A nanobody against a Streptomyces Lrp/AsnC family transcriptional regulator

The starting design was a 122-residue nanobody (VHH) set against a helix and an adjoining strand of the target, an Lrp/AsnC family transcriptional regulator from Streptomyces, possibly represented by just one domain. All structures and binding outcomes here were computed, and none was tested by experiment. Numbering runs sequentially along each chain rather than by an antibody scheme.

Target: MTSVEPAQRVGLTTGPCLRRVQRLEADGVIRGYRAVVDPTAVGRSFEVLIDLSLEAQDAETVERFEQILAQAGEVIELRRLFGSPDYFVRVAVTDLAAYETFLSRHVMTIPRIKNVTSHFTMKTVKPA

Starting design: QVQLQESGGGSVQAGGSLKLSCAASGRSIRTMTIGWFRQAPGQDREFVATISWGGGTDYADSVKGRFTISRDNAKNTGYLQMNSLKPEDTAVYYCAAYAFDRDNPLILYAYWGQGTQVTVSS

The predicted pose of the binder on its target:
């Protein structure tokens, strides 16, 4: 296999290193890449972790509510859980007033909410 | 601990006005957000408007400029003035009062009224 001079990038090796990364991607070990940005620079300095519990719901209502939350720009992580709570939601907004607006617009519309518990991040000790 | 009773619903012609009231009893709602929500048959509950305990307001785009939320803490009552009503405003309107507990983690406590029917004829 011949080397390709224009493929040299940013001090990384060509060929062997790139092929290892591509193999991990093809095998599904590497599932993607994402940028890590300063939350303050994008108006996302206020993070809330939400435990959401619902009374029993039909499957159609659950699917609609999950889609609404998943598409909300403030929601950066949404998980349906076994046990309690039913959902974990990570929200990033500018301040507490913006969080209250998010709750009113997207969460209070969910039928038969049992409990909403908010956890405000004091310090991120280890980022995701 | 807080009981909410809506009133002021009814039937009106398109272009008409109604004023909904949400009277609270049991405890003062002065430190709570008051919200109005609506649900038409076969649809999900929809956000309409909120007024925070400090007086800040928020409105759904579909009602902005036509509806005005207010509160009278001395009467322990919230209001929704609805002007220029349209047939698509037809729904059961629910009042809610909610606030965060002081405990850690913070728990959202919410109280709901029974709803009042608003019907707008074309």
């Amino acid at each position: 296999m011949t080397s390709v001079e224009p493929a040299q990038r940013v001090g990384l090796t060509t060929g062997p290193c790139l092929r290892r990364v591509q193999r991990l991607e093809a095998d599904g070990v590497i599932r993607g890449y994402r940028a890590v940005v300063d939350p303050t620079a994008v108006g996302r300095s206020f993070e809330v972790l939400i435990d959401l519990s619902l009374e029993a719901q039909d499957a159609e209502t659950v699917e609609r509510f999950e889609q609404i939350l998943a598409q909300a720009g403030e929601v950066i992580e949404l998980r349906r859980l076994f046990g309690s709570p039913d959902y974990f939601v990570r929200v990033a907004v500018t301040d507490l007033a913006a969080y209250e607006t998010f709750l009113s617009r997207h969460v209070m519309t969910i039928p038969r909410i049992k409990n909403v518990t908010s956890h405000f991040t004091m310090k991120t000790v280890k980022p995701a | 601990q807080v009981q909410l009773q809506e009133s002021g619903g009814g039937s009106v012609q398109a272009g008409g006005s109604l004023k909904l009231s949400c009277a609270a009893s049991g405890r003062s709602i002065r430190t709570m957000t008051i919200g109005w929500f609506r649900q038409a048959p076969g649809q999900d509950r929809e956000f309409v408007a909120t007024i925070s305990w400090g007086g800040g307001t928020d409105y759904a785009d579909s009602v902005k400029g036509r509806f005005t939320i207010s509160r009278d803490n001395a009467k322990n009552t919230g209001y929704l003035q609805m002007n220029s009503l349209k047939p698509e405003d037809t729904a059961v309107y629910y009042c809610a009062a909610y606030a965060f507990d002081r405990d850690n983690p913070l728990i959202l406590y919410a109280y709901w009224g029974q709803g009042t029917q608003v019907t707008v004829s074309s």

The binder's CDR3 ran along the target strand, with Leu106 and Leu108 making backbone hydrogen bonds to target Ser118 and Val116. Binder Tyr98 and Phe100 lay against the helix, and CDR2 Asp58 formed a salt bridge with target Arg105. From the framework, Phe37 and Trp112 covered target Met108, Phe47 rested on target Ser104 and Arg105, and Asp44 paired with target Arg64.

Mutant 1. The binder was altered by S52Q/L106P. In CDR2, Ser52 had only grazed target Glu100, while in CDR3, Leu106 had packed against target Ser118 and Phe120. The predicted grip tightened, and both edits were carried forward. Gln52 reached target Ala97, packing against it and hydrogen bonding to its backbone. Pro106 kept the backbone bond to Ser118 and the contact with Phe120, and binder Asp58 gained contact with target Thr101. A longer reach at 52 or a stiffer loop at 106 could each have helped.

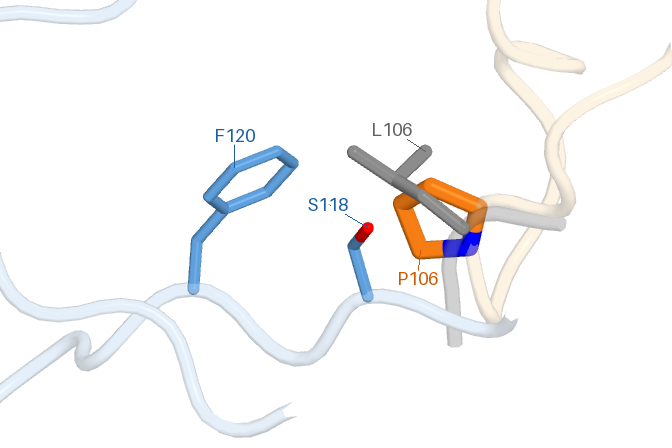
L106P beside target Ser118 and Phe120, with the old side chain in gray, the new one in orange and target residues in blue. These views use one predicted model apiece and draw its polar contacts as dashes; the description keeps to bonds found in a majority of the models.

Mutant 2. R102E reversed the charge of a CDR3 residue that had no lasting contact with the target. With it, the binder was predicted to bind more avidly, and this became the best design so far. Glu102 made no lasting contact either, so the contacts did not explain the gain. Longer-range electrostatics or a change in the loop's preferred shape were possible causes.

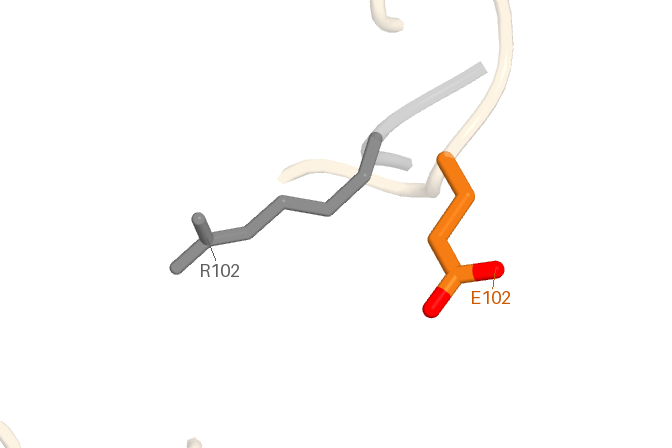
R102E, with no target residue near enough to be drawn.

Mutant 3. D58P/L108I replaced Asp58, which touched target Thr101 and paired with Arg105, and Leu108, which lay against target Leu103 and Val116. With these edits present, the modelled hold loosened greatly, and neither was kept. Ile108 reproduced the leucine's contacts, backbone bond included. Pro58 still touched Thr101 but could not form the salt bridge, and binder Gln52 shifted from target Ala97 toward Glu100. The lost charge pair, perhaps with strain from proline in CDR2, seemed the likelier cause.

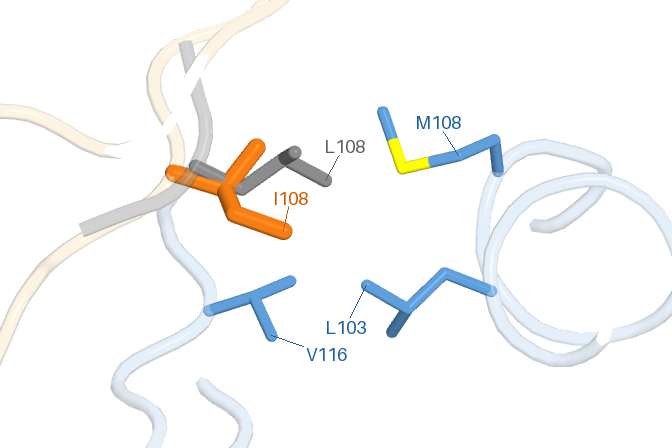
L108I among target Leu103, Met108 and Val116.

Mutant 4. The binder was altered by W53K/I107S. CDR2 Trp53 had no stable contact, and CDR3 Ile107 only brushed target Asn115, Val116 and Thr117. The computed grip tightened, and both edits entered the best design so far. Ser107 hydrogen bonded to Asn115 and Thr117, while Lys53 stayed clear of the target. A small hydroxyl plausibly suited these polar strand residues better than a branched hydrocarbon, though a contribution from Lys53 could not be excluded.

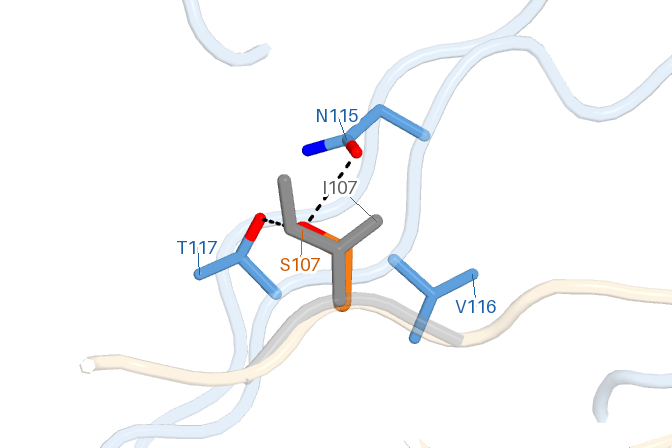
I107S beside target Asn115, Val116 and Thr117.

Mutant 5. D58Q/Y59W changed both CDR2 partners of target Arg105: Asp58, with its salt bridge, and Tyr59, which bonded through its backbone. The mutant was predicted to bind far less avidly and was dropped. Gln58 hydrogen bonded to target Ser104 and merely leaned on Arg105, and Trp59 had no persistent contact. The pose shifted, separating binder Asp44 from target Arg64 and binder Phe37 from target Met108. This suggested that the bonds to Arg105 helped position the whole nanobody.

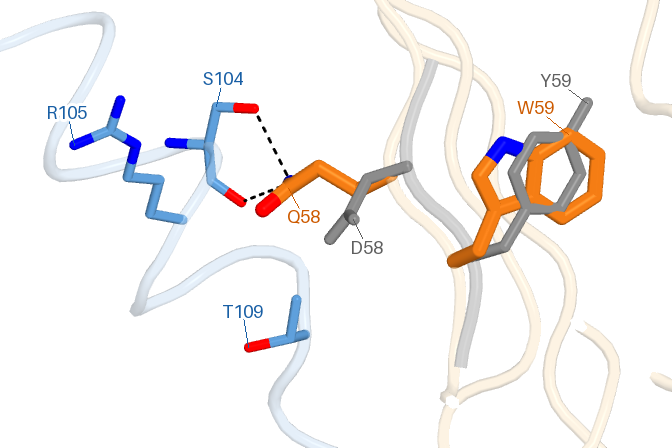
D58Q/Y59W near target Ser104, Arg105 and Thr109, with the earlier binder laid onto the new pose.

Mutant 6. Q52G/P105K replaced Gln52, which by now bonded to target Thr101 as well as Ala97, and CDR3 Pro105, which packed against target Thr117 and His119. The expected hold became much looser, and the pair was discarded. Neither Gly52 nor Lys105 maintained contact with the target. Support had gone from both the helix and the strand, and the share of each in the loss was unknown.

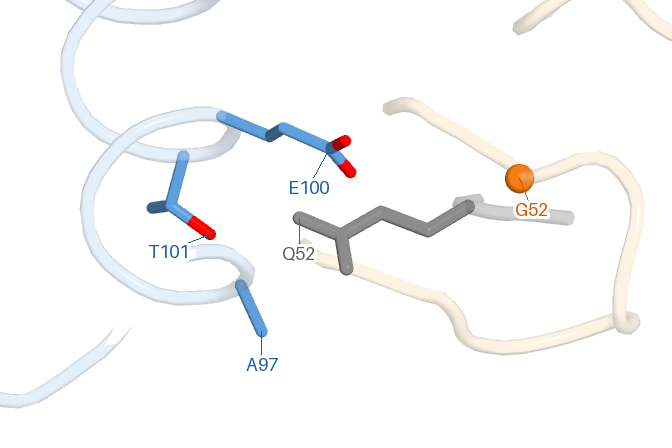
Q52G opposite target Ala97, Glu100 and Thr101.

Mutant 7. The binder was altered by Y98W/P106L. Tyr98 had hydrogen bonded to target Ser104 and packed against it and Met108, and Pro106 had touched target Ser118 and Phe120. The predicted grip loosened sharply, so the best design so far stood. Leu106, the starting residue, kept the proline's contacts. Trp98 spread onto target Glu100 and Leu103 but lost the Ser104 bond, and the bonds from binder Gln52 to Thr101 and Ser107 to Asn115 also disappeared. The larger ring may have disturbed the fit, or the loop may have missed the proline's rigidity.

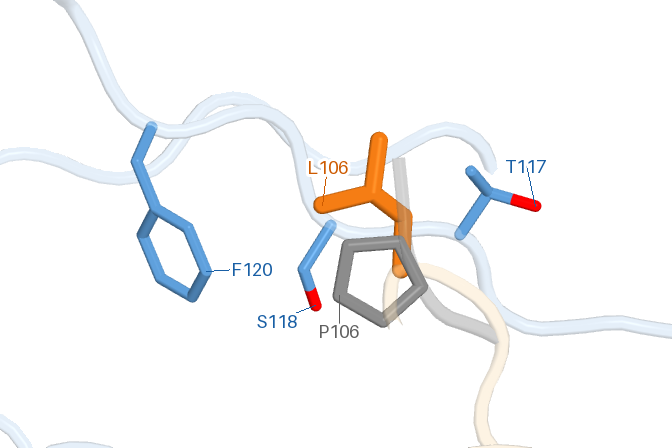
P106L beside target Thr117, Ser118 and Phe120.

Mutant 8. P105H alone replaced the proline that rested on target Thr117 and His119. The binder was predicted to bind less avidly, and the edit was not kept. His105 found no stable partner, and binder Thr50 lost contact with target Ser104. Proline's compact ring and restricted backbone probably held this part of CDR3 against the strand.

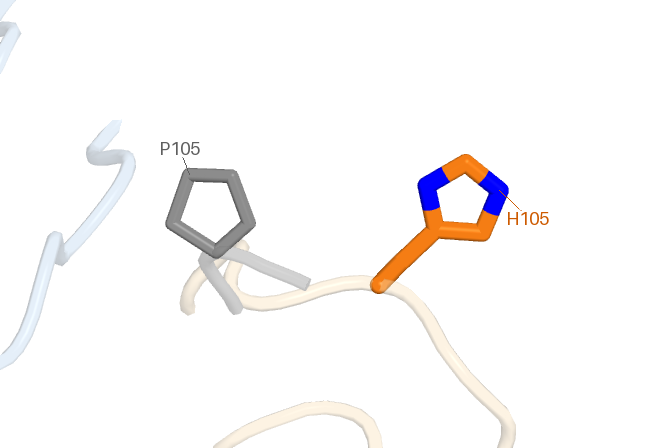
P105H, with the earlier binder laid onto the new pose and no target residue close enough to show.

Mutant 9. T33N/P105T changed CDR1 Thr33, by then only skimming target Glu100 and Ser104, along with Pro105 over target Thr117 and His119. With both edits present, the modelled hold weakened greatly, and they were set aside. Asn33 gained a hydrogen bond to Glu100, and Thr105 kept Thr117 but not His119. Binder Tyr98 stopped packing on Ser104, and binder Ser107 lost its bond to Asn115. The new bond apparently did not make up for a poorer seating of CDR3.

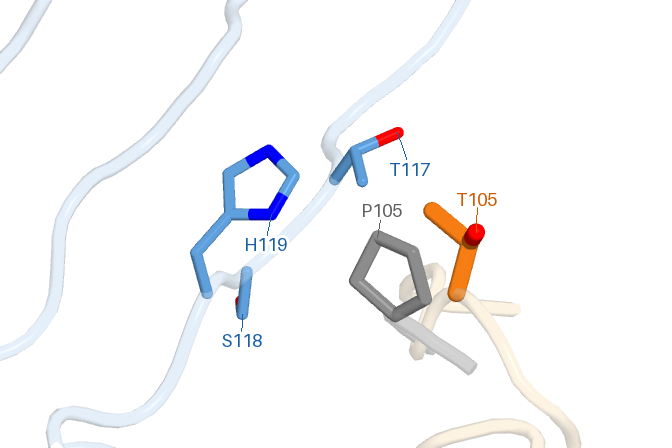
P105T beside target Thr117, Ser118 and His119.

Mutant 10. The binder was altered by Q52I, replacing the glutamine that packed on target Ala97 and hydrogen bonded to its backbone and to Thr101. The computed grip stayed about as it was, and Gln52 was retained. Ile52 made neither hydrogen bond but still packed against Ala97. This suggested that the bonds were dispensable if a hydrophobic side chain covered the same spot.

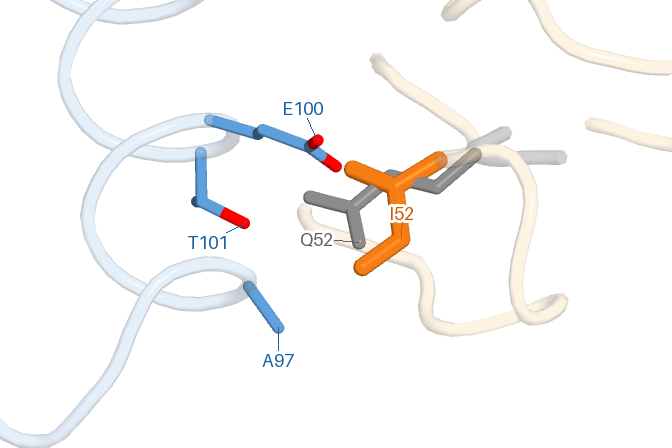
Q52I beside target Ala97, Glu100 and Thr101.

Mutant 11. F100M/P105G replaced Phe100, which lay against target Leu96, Tyr99, Glu100 and Leu103, and Pro105 on the target strand. The mutant was expected to bind less avidly and was not carried forward. Met100 lost Leu96 and reached target Phe120, which binder Pro106 no longer touched. Gly105 had no lasting contact. A flexible glycine may have slackened the loop, and methionine may have covered the largely hydrophobic patch less well than a ring.

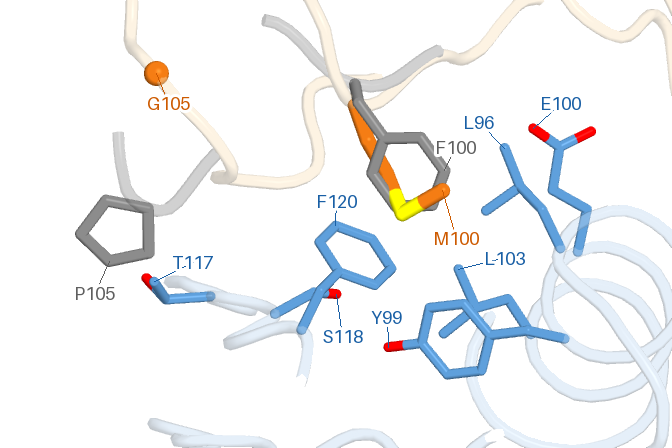
F100M/P105G with target Leu96, Tyr99, Glu100, Leu103, Thr117, Ser118 and Phe120.

Mutant 12. Q52K/Y98Q changed Gln52, at target Ala97 and Thr101, and Tyr98, at target Ser104 and Met108. The predicted hold loosened greatly, and both edits were dropped. Lys52 kept the Ala97 packing and the Thr101 bond but not the bond to the Ala97 backbone. Gln98 still bonded to Ser104 and touched Met108, yet neither it nor binder Thr50 packed against Ser104. Since mutant 10 had tolerated losing the hydrogen bonds at 52, the missing aromatic ring was a reasonable suspect, although the added charge remained another.

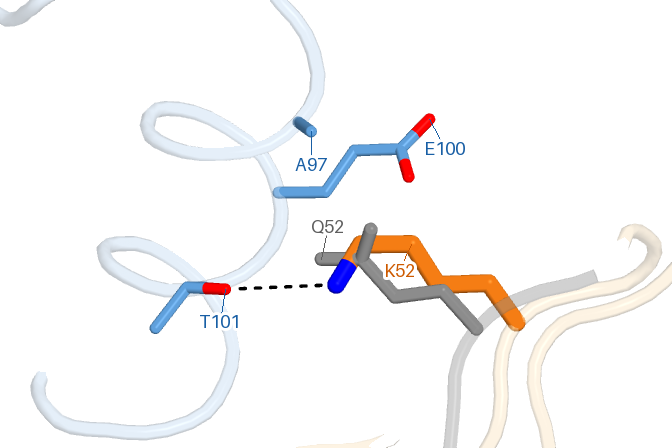
Q52K beside target Ala97, Glu100 and Thr101.

Mutant 13. The binder was altered by T50Y/F100L. CDR2 Thr50 had rested on target Ser104, and Phe100 on the helix patch from target Leu96 to Leu103. The modelled grip became far looser, and the best design so far was unchanged. Tyr50 still touched Ser104, while Leu100, like methionine before it, missed Leu96. Binder Gln52 came away from target Ala97, and binder Asp58 from target Thr101. The bulky tyrosine may have propped CDR2 off the helix, adding to the reduced coverage at 100.

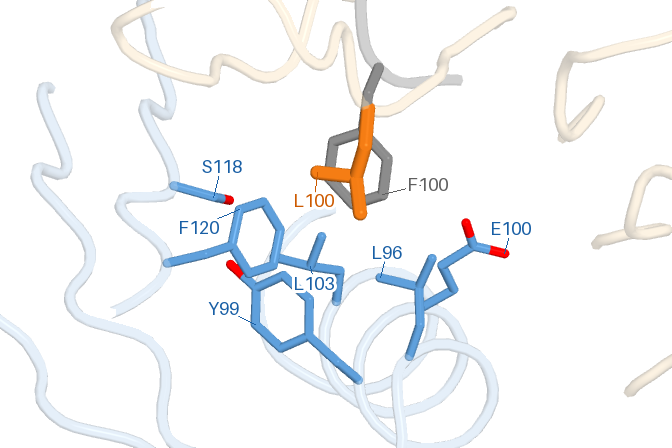
F100L with target Leu96, Tyr99, Glu100, Leu103, Ser118 and Phe120.

Mutant 14. D58E/Y98K lengthened the acid paired with target Arg105 and replaced the tyrosine at target Ser104 and Met108. The binder was predicted to bind far less avidly, and neither edit was kept. No reliable bound arrangement emerged, so new contacts could not be read. Burying a lysine beside Met108 would probably be costly, but the longer acid might also have misfit.

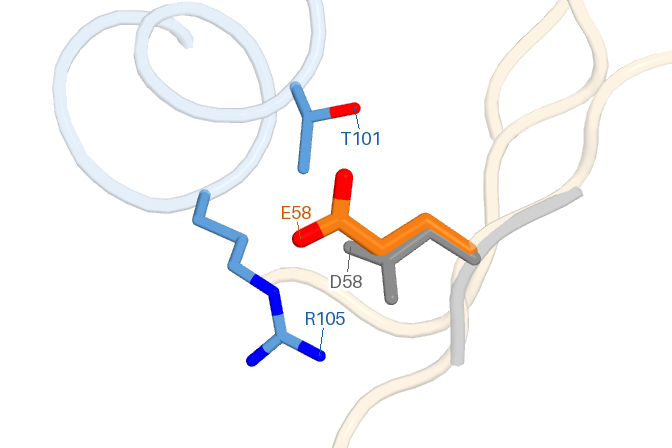
D58E near target Thr101 and Arg105, with the mutant laid onto the earlier design's pose.

Mutant 15. P105Q alone replaced the proline packed on target Thr117 and His119. With it present, the expected hold loosened, and Pro105 stayed. Gln105 made no enduring contact, binder Ser107 lost its bond to target Asn115, and binder Phe100 left target Glu100. As with histidine, removing the proline seemed to unsettle contacts beyond its own.

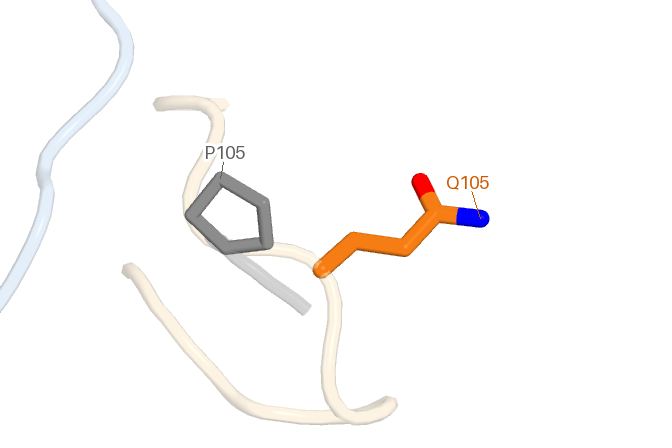
P105Q, with the earlier binder laid onto the new pose and no target residue within drawing range.

The best design overall was mutant 4, carrying S52Q/W53K/R102E/L106P/I107S. It was predicted to bind far better than the start, with a confidently modelled interface, although binder Lys64 lay close to the like charge of target Arg105.

Final design: QVQLQESGGGSVQAGGSLKLSCAASGRSIRTMTIGWFRQAPGQDREFVATIQKGGGTDYADSVKGRFTISRDNAKNTGYLQMNSLKPEDTAVYYCAAYAFDEDNPPSLYAYWGQGTQVTVSS

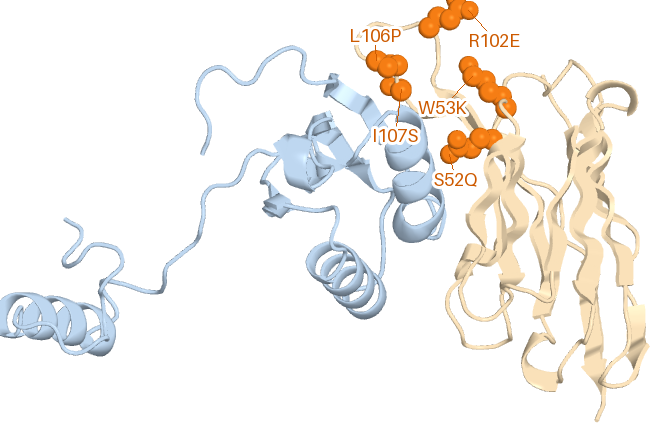
The final complex, with the target in pale blue, the binder in pale orange and side chains that differ from the start as orange spheres.

Against this target, the predictions favored a binder that held both the strand and the helix. Along the strand, they favored backbone bonds from binder 106 and 108, proline at 105 over target Thr117 and His119 and, less certainly, proline at 106 and a small hydroxyl at 107 for target Asn115 and Thr117. On the helix, they favored phenylalanine at 100 reaching target Leu96, tyrosine at 98 spanning target Ser104 and Met108, aspartate at 58 facing target Arg105, and glutamine or isoleucine at 52 covering target Ala97. Glutamate was preferred to arginine at 102 despite making no contact. Framework Phe37, Asp44, Phe47 and Trp112 completed the interface but were never varied. The clearest change to avoid was replacing Pro105. Substitutions at 58, 98 and 100, and added bulk at 50, were also disfavored, though each was seen only alongside another edit.